# Reshaping a minibinder against a Clostridium transglycosylase

The surface this binder covers on a Clostridium transglycosylase has two parts. One is a set of strands and loops bearing aromatic and aliphatic side chains. The other is helical, with nonpolar patches among lysines and arginines.

The target sequence: MATIKYKVIKCDECNHEFKLKPKIMKVKTINNQINSESVDRHYFLCPKCKHRYVVMYQDQKIKDNLKSMELIRQKASELKVNDIRYERLALEHNKLKQQNLNQSRAYKRVYGS

The starting 74-residue minibinder: EEEEESEEERREMIELAKNMVLMFADDPEEAEEVYKDLTGDKNAEAARALFQLMRDDEDASDAFRLFVSSFMEE

Computed backbone of the complex, before any changes:
Amino acid sequence: MATIKYKVIKCDECNHEFKLKPKIMKVKTINNQINSESVDRHYFLCPKCKHRYVVMYQDQKIKDNLKSMELIRQKASELKVNDIRYERLALEHNKLKQQNLNQSRAYKRVYGS
Amino acid sequence: EEEEESEEERREMIELAKNMVLMFADDPEEAEEVYKDLTGDKNAEAARALFQLMRDDEDASDAFRLFVSSFMEE
Repeated sequence: MATIKYKVIKCDECNHEFKLKPKIMKVKTINNQINSESVDRHYFLCPKCKHRYVVMYQDQKIKDNLKSMELIRQKASELKVNDIRYERLALEHNKLKQQNLNQSRAYKRVYGS
Repeated sequence: EEEEESEEERREMIELAKNMVLMFADDPEEAEEVYKDLTGDKNAEAARALFQLMRDDEDASDAFRLFVSSFMEE
């Protein structure tokens, strides 16, 4: 079983170098007061300056779309070179991606970057 | 000496990395490298083909670039 090898990265705010290991990653669940849906903020803090880097907001719809996108890529991997179905799969994949990006932008506006 | 991550923590990081590439990648070669660095995943080849067809243009955040850089070999 492969172990992830983490490279050193540099904070854009203070130039501190560190490895972004799983223990540094944090998740905060934010509840939507109107419909009781929840949004997970995945983020990390620079260990030195504490600048917050929000990696992703995920709700259930975003998660479902990401799974559908993965299945589309798996279907595409089974196609032979120049199969005309690539264009249709790419359009469906892009539609789901744009839905998620639009929602992600909305969450960033409401809950912060 | 570094603490070893658990299998669960590794799986969650890999899943998060896959989700970020699906949402934010605008460069098919970078996306392929991320998947290859994680697992040698066959999906990396399919993702590159789909990214090239989509002609994507993404609002990648600083957090995404830092996170993805954690997995790249170069």

All structures and binding outcomes here are computed, not measured. Each trial makes two substitutions in the binder's parent sequence, the best design so far, so an outcome belongs to the pair.

## Trial 1: M23Q and E74Y

Binder M23 packs against target M56, L66 and N100, while E74 grazes target K7. Predicted binding is probably reduced, and the parent stays. The variant has no reliable pose, but glutamine may be too polar for methionine's largely greasy surroundings.

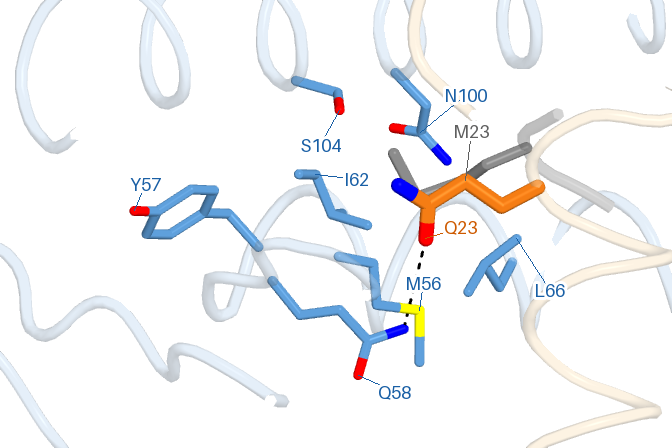
M23Q near target M56, L66 and N100, with the old side chain gray, the new one orange and target residues blue. These views use one predicted model apiece and draw its polar contacts as dashes; the discussion ignores those that don't recur across predictions.

## Trial 2: E2D and E29K

Neither binder glutamate holds a steady contact. The predicted effect on binding is favorable, and both substitutions enter the parent sequence. D2 forms a salt bridge with target K21. K29 hydrogen-bonds to the backbone of target A76 and L79, and packs against target Y86. Two idle positions now engage the target, which plausibly explains the gain.

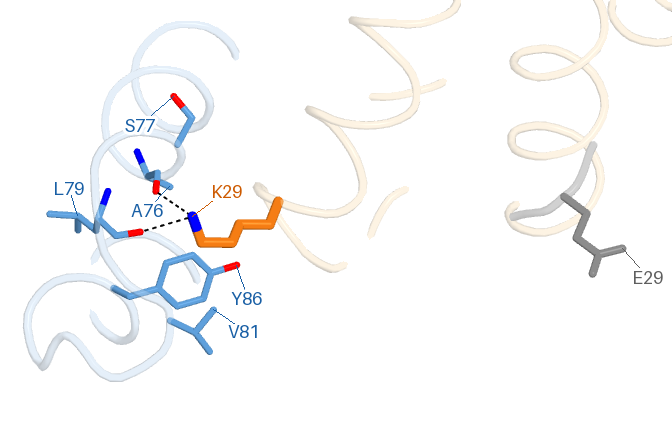
E29K near target A76, L79 and Y86, with the old binder overlaid on the new pose.

## Trial 3: F24V and A63S

Binder F24 brushes target K97, and A63 sits against the target strand at Y53, V54 and V55. Binding is expected to decrease, so neither is kept. No dependable pose emerges. A hydroxyl may suit that nonpolar strand poorly, or the lost ring may matter to the binder's fold.

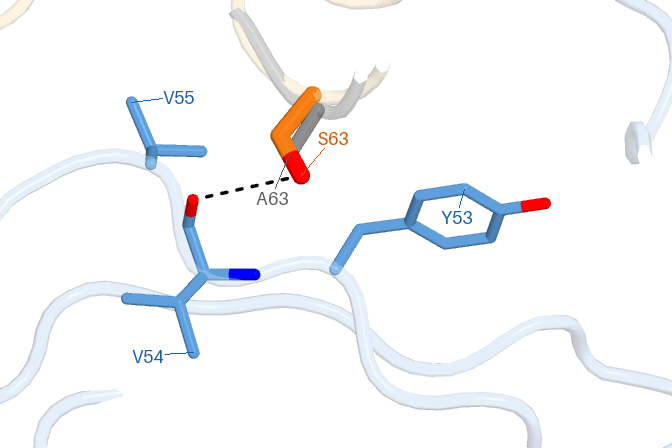
A63S beside target Y53, V54 and V55.

## Trial 4: L22F and M72R

Binder L22 rests on target helix residues L66 and M69, while M72 skims target K5 and K7. Predicted binding is greatly reduced, and the pair is dropped. The model cannot place this variant with confidence. Phenylalanine could crowd the helix, and arginine could repel the lysines.

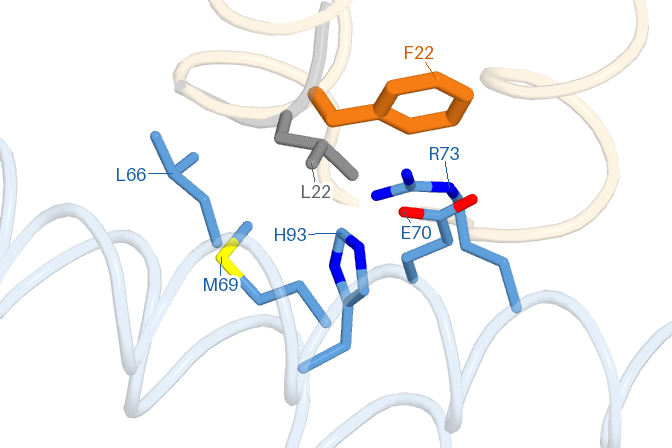
L22F near target L66, M69 and R73.

## Trial 5: F24L and F67K

Binder F24 only grazes target K97, whereas F67 packs against target L20, M25 and V55. The predicted effect on binding is unfavorable, and the parent stands. The pose is again uncertain. Burying a charge in that hydrophobic patch would be costly, though losing F24, as in trial 3, may contribute.

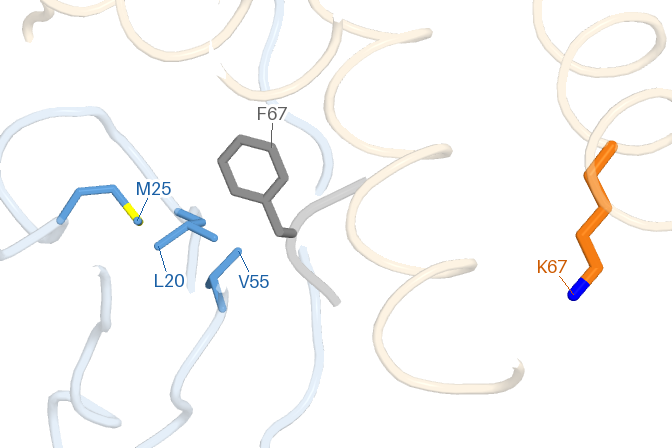
F67K near target L20, M25 and V55, with the variant overlaid on the earlier pose.

## Trial 6: E4T and E73M

Binder E4 has no steady partner, and E73 lightly touches target K5 and K7. Binding is expected to stay about level, so the parent is retained. T4 remains free and M73 just reaches target K7, suggesting that these terminal positions contribute little.

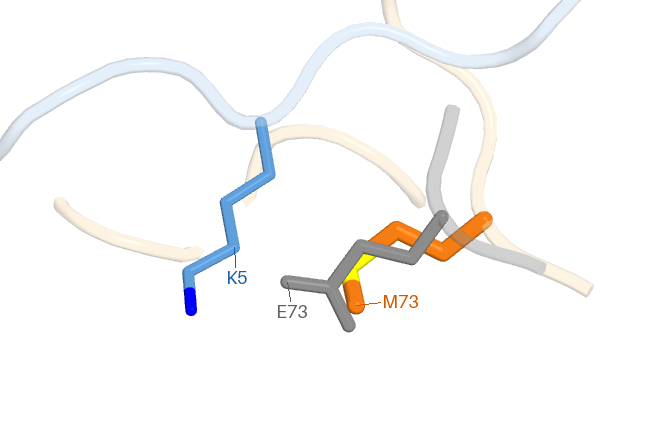
E73M beside target K5.

## Trial 7: E5H and S61F

Binder E5 hydrogen-bonds to target Y6 and packs against it and P22, while S61 grazes target V54. Modelled binding is reduced, and neither substitution is kept. H5 still touches target Y6 but lacks the hydrogen bond. F61 spreads over target V54, V55, Y57 and K108, packing that may fail to repay the lost bond.

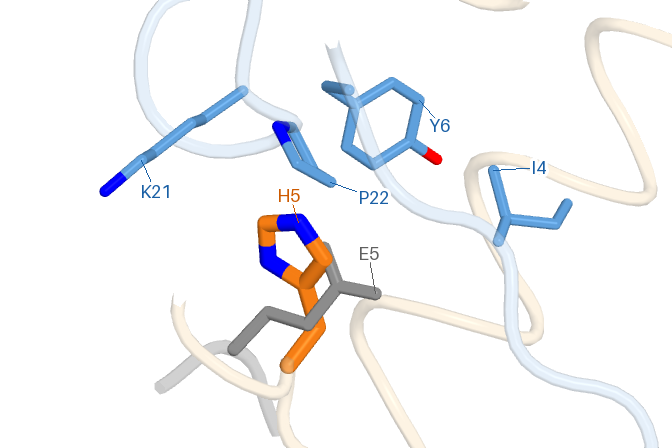
E5H near target Y6, K21 and P22, with the old binder overlaid on the new pose.

## Trial 8: E12Y and L66K

Binder E12 makes no lasting contact, and L66 packs against target I9, F44 and Y53. The predicted effect on binding is favorable, making this the new parent sequence. Y12 covers target M25, V27 and H42 and hydrogen-bonds to the histidine. K66 still packs against target F44 and Y53, adding a salt bridge to D12 and a hydrogen bond to the backbone of K10. Both seem to suit sites that combine nonpolar surface with a polar partner, although binder D2 loses its bridge to target K21.

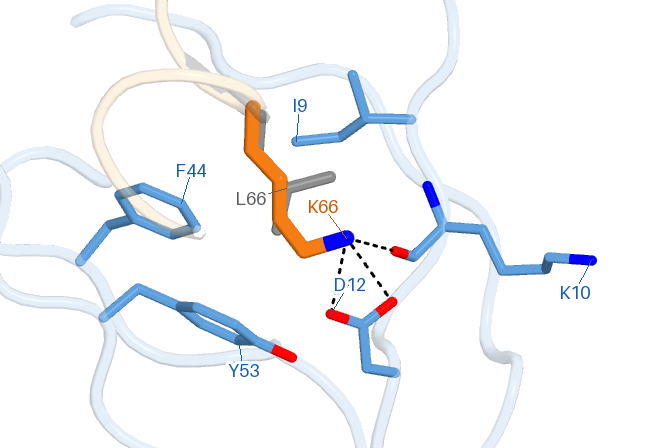
L66K among target I9, K10, D12, F44 and Y53.

## Trial 9: M13W and M72Y

Binder M13, in the first helix, lies on target P22 and M25, while M72 brushes target K7. Binding is expected to decrease, and the parent stays. Y72 remains peripheral, but W13 additionally reaches target I4, Y6, L20 and K21. Its bulk may displace its neighbors, since binder E3 loses a salt bridge to target K23 and E5 stops packing against target Y6.

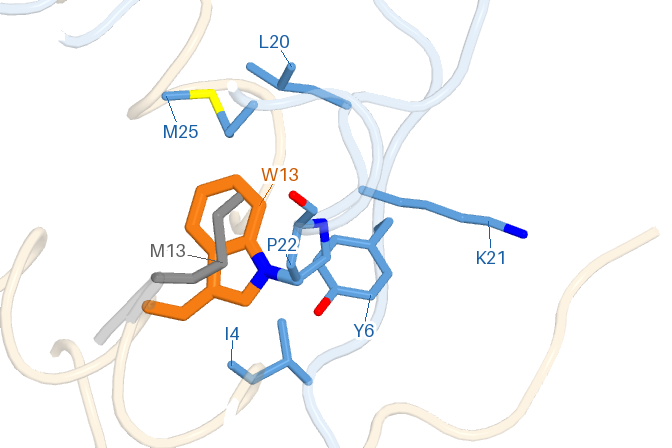
M13W among target Y6, L20, P22 and M25.

## Trial 10: E9D and D62Y

Binder E9 packs against target P22 and K23 and forms a salt bridge with the lysine. Binder D62 sits near a like charge, target D12. Predicted binding is reduced, so the pair is discarded. Y62 hydrogen-bonds to target D12 and touches Y53, but the shorter D9 no longer reaches target K23. That loss may outweigh the relief from repulsion.

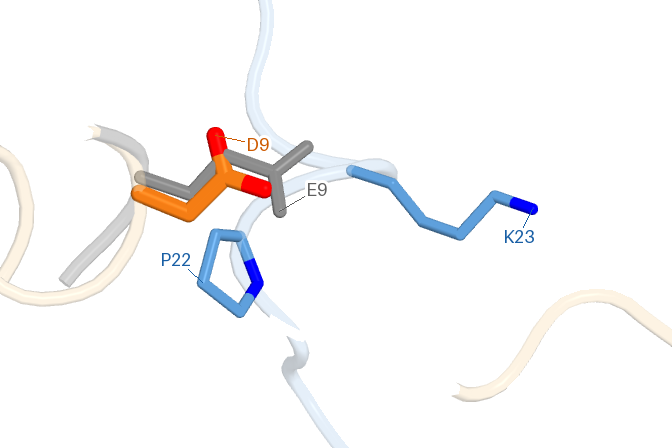
E9D beside target P22 and K23.

## Trial 11: I14L and F67Q

Binder I14 touches target I4, and F67 covers target L20, M25 and V55. The predicted effect on binding is strongly unfavorable, and the parent is unchanged. L14 keeps its contact, while Q67 holds none steadily. Together with trial 5, this suggests that the patch needs a hydrophobic partner.

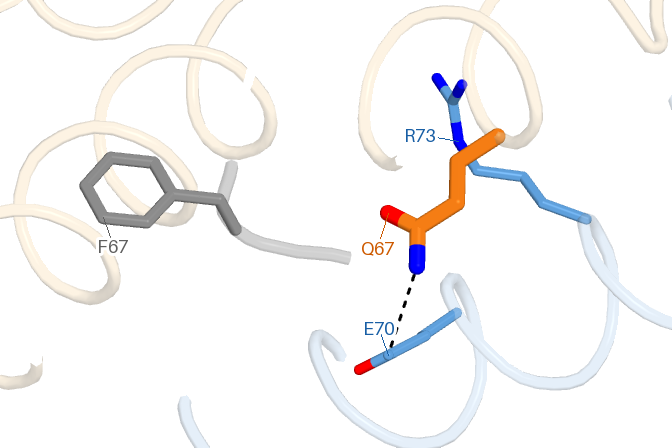
F67Q with target E70 and R73, the old binder overlaid on the new pose.

## Trial 12: D27S and F64I

Binder D27 hydrogen-bonds to target Y86, and F64 packs against target V55 and M56. Binding is expected to increase greatly, and both join the parent sequence. S27 only skims target Y86 and H93, and I64 touches just V55. Binder M20 regains contact with target M56, perhaps using the room freed by the ring. The contacts alone do not explain so large a gain.

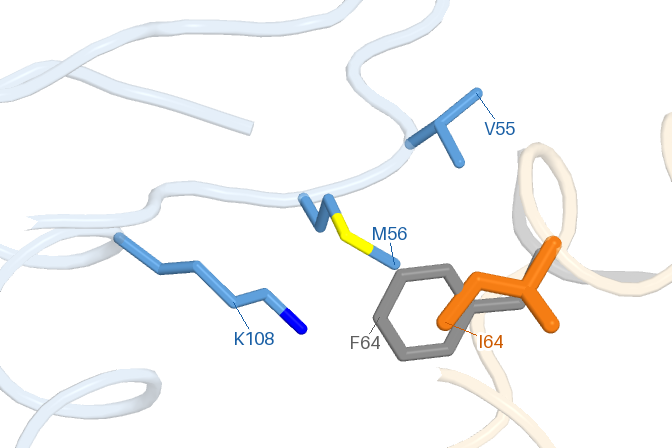
F64I near target V55, M56 and K108.

## Trial 13: R10K and A63G

Binder R10 grazes target I4, and A63 rests on target Y53, V54 and V55. Modelled binding is essentially unchanged, so the parent stays. K10 packs against target M1 and I4 and hydrogen-bonds to the backbone of M1, while G63 only brushes the strand. Small gains and losses may cancel.

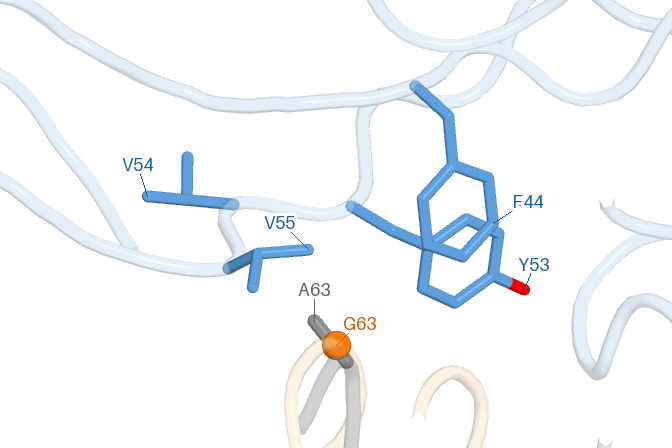
A63G near target F44, Y53, V54 and V55.

## Trial 14: T39V and E58D

Neither binder residue touches the target steadily. The predicted effect on binding is roughly neutral, and neither substitution is adopted. V39 and D58 also stay clear of the target, which probably explains the indifference.

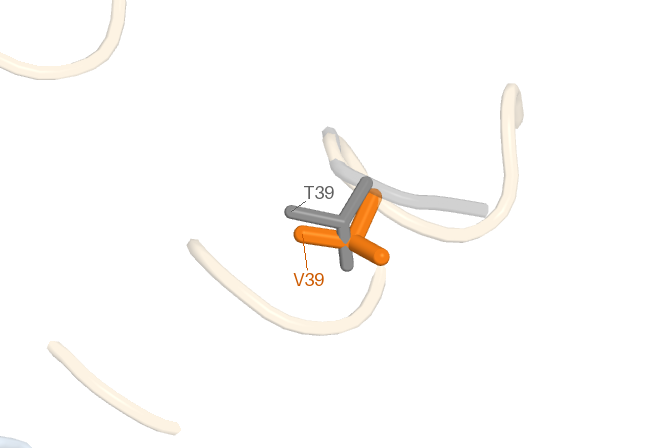
T39V, with no target residue close enough to draw.

## Trial 15: I14Q and A63G

Binder I14 by now has no steady contact, while A63 still meets target Y53, V54 and V55. Binding is expected to stay about level, and the parent is retained. Q14 finds no partner, and G63 again touches the strand only lightly. Alanine's methyl group appears dispensable here.

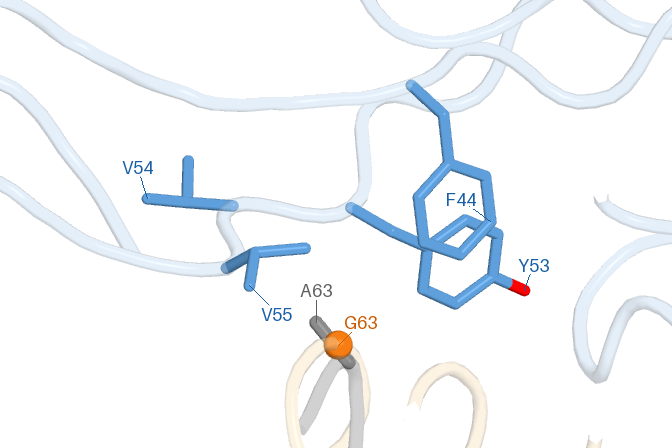
A63G facing target F44 and the strand at Y53, V54 and V55.

## Trial 16: A25V and K66F

The backbone of binder A25 hydrogen-bonds to target K97. Binder K66 bonds to target D12 and the backbone of K10, while packing against F44 and Y53. Predicted binding is greatly reduced, and the pair is dropped. V25 loses the backbone bond, and F66 packs against target I9, D12, F44 and Y53 without either polar link. Nonpolar contact seemingly cannot replace these interactions.

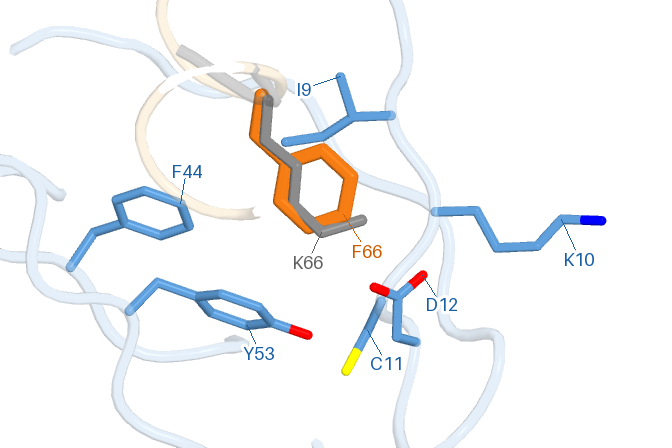
K66F among target I9, K10, D12, F44 and Y53.

## What this target wants from a binder

The best design comes from trial 12 and carries E2D, E12Y, D27S, E29K, F64I and L66K. It has a confidently modelled interface and is predicted to bind far better than the start.

The final sequence: EDEEESEEERRYMIELAKNMVLMFADSPKEAEEVYKDLTGDKNAEAARALFQLMRDDEDASDAIRKFVSSFMEE

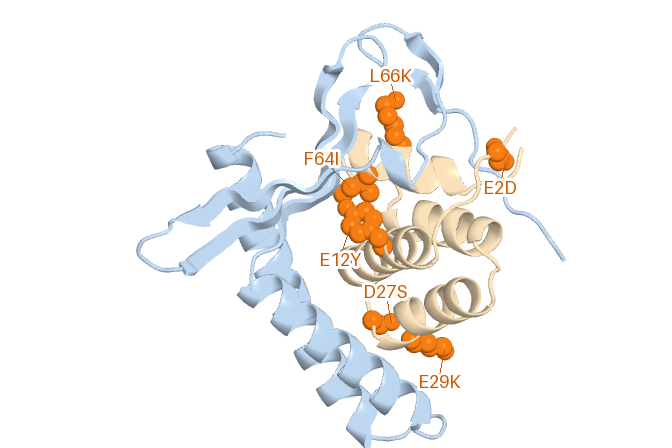
The final complex, with the target pale blue, the binder pale orange and side chains that differ from the start as orange spheres.

With the caveat that every substitution had a partner, the predictions favor a hydrophobic center of moderate bulk. Binder F67 covers target L20 and M25, M13 lies on target P22 and M25, and I64 meets target V55. Binder L22 and M23 line the target's helices, and position 63 suits alanine or glycine.

Around that center, they favor side chains that both pack and bond: binder Y12 at target H42, K29 at target Y86, and K66 at target D12. Glutamates at binder positions 5 and 9 reach target Y6 and K23, while the backbone of binder A25 meets target K97. Serine accompanies the gain at position 27, despite little contact.

The predictions argue against polar residues at binder position 67 and, less firmly, 23, against bulky rings at 13, 22 and 66, and against replacing F24. Above all, they discourage giving up an established hydrogen bond or salt bridge merely to add bulk.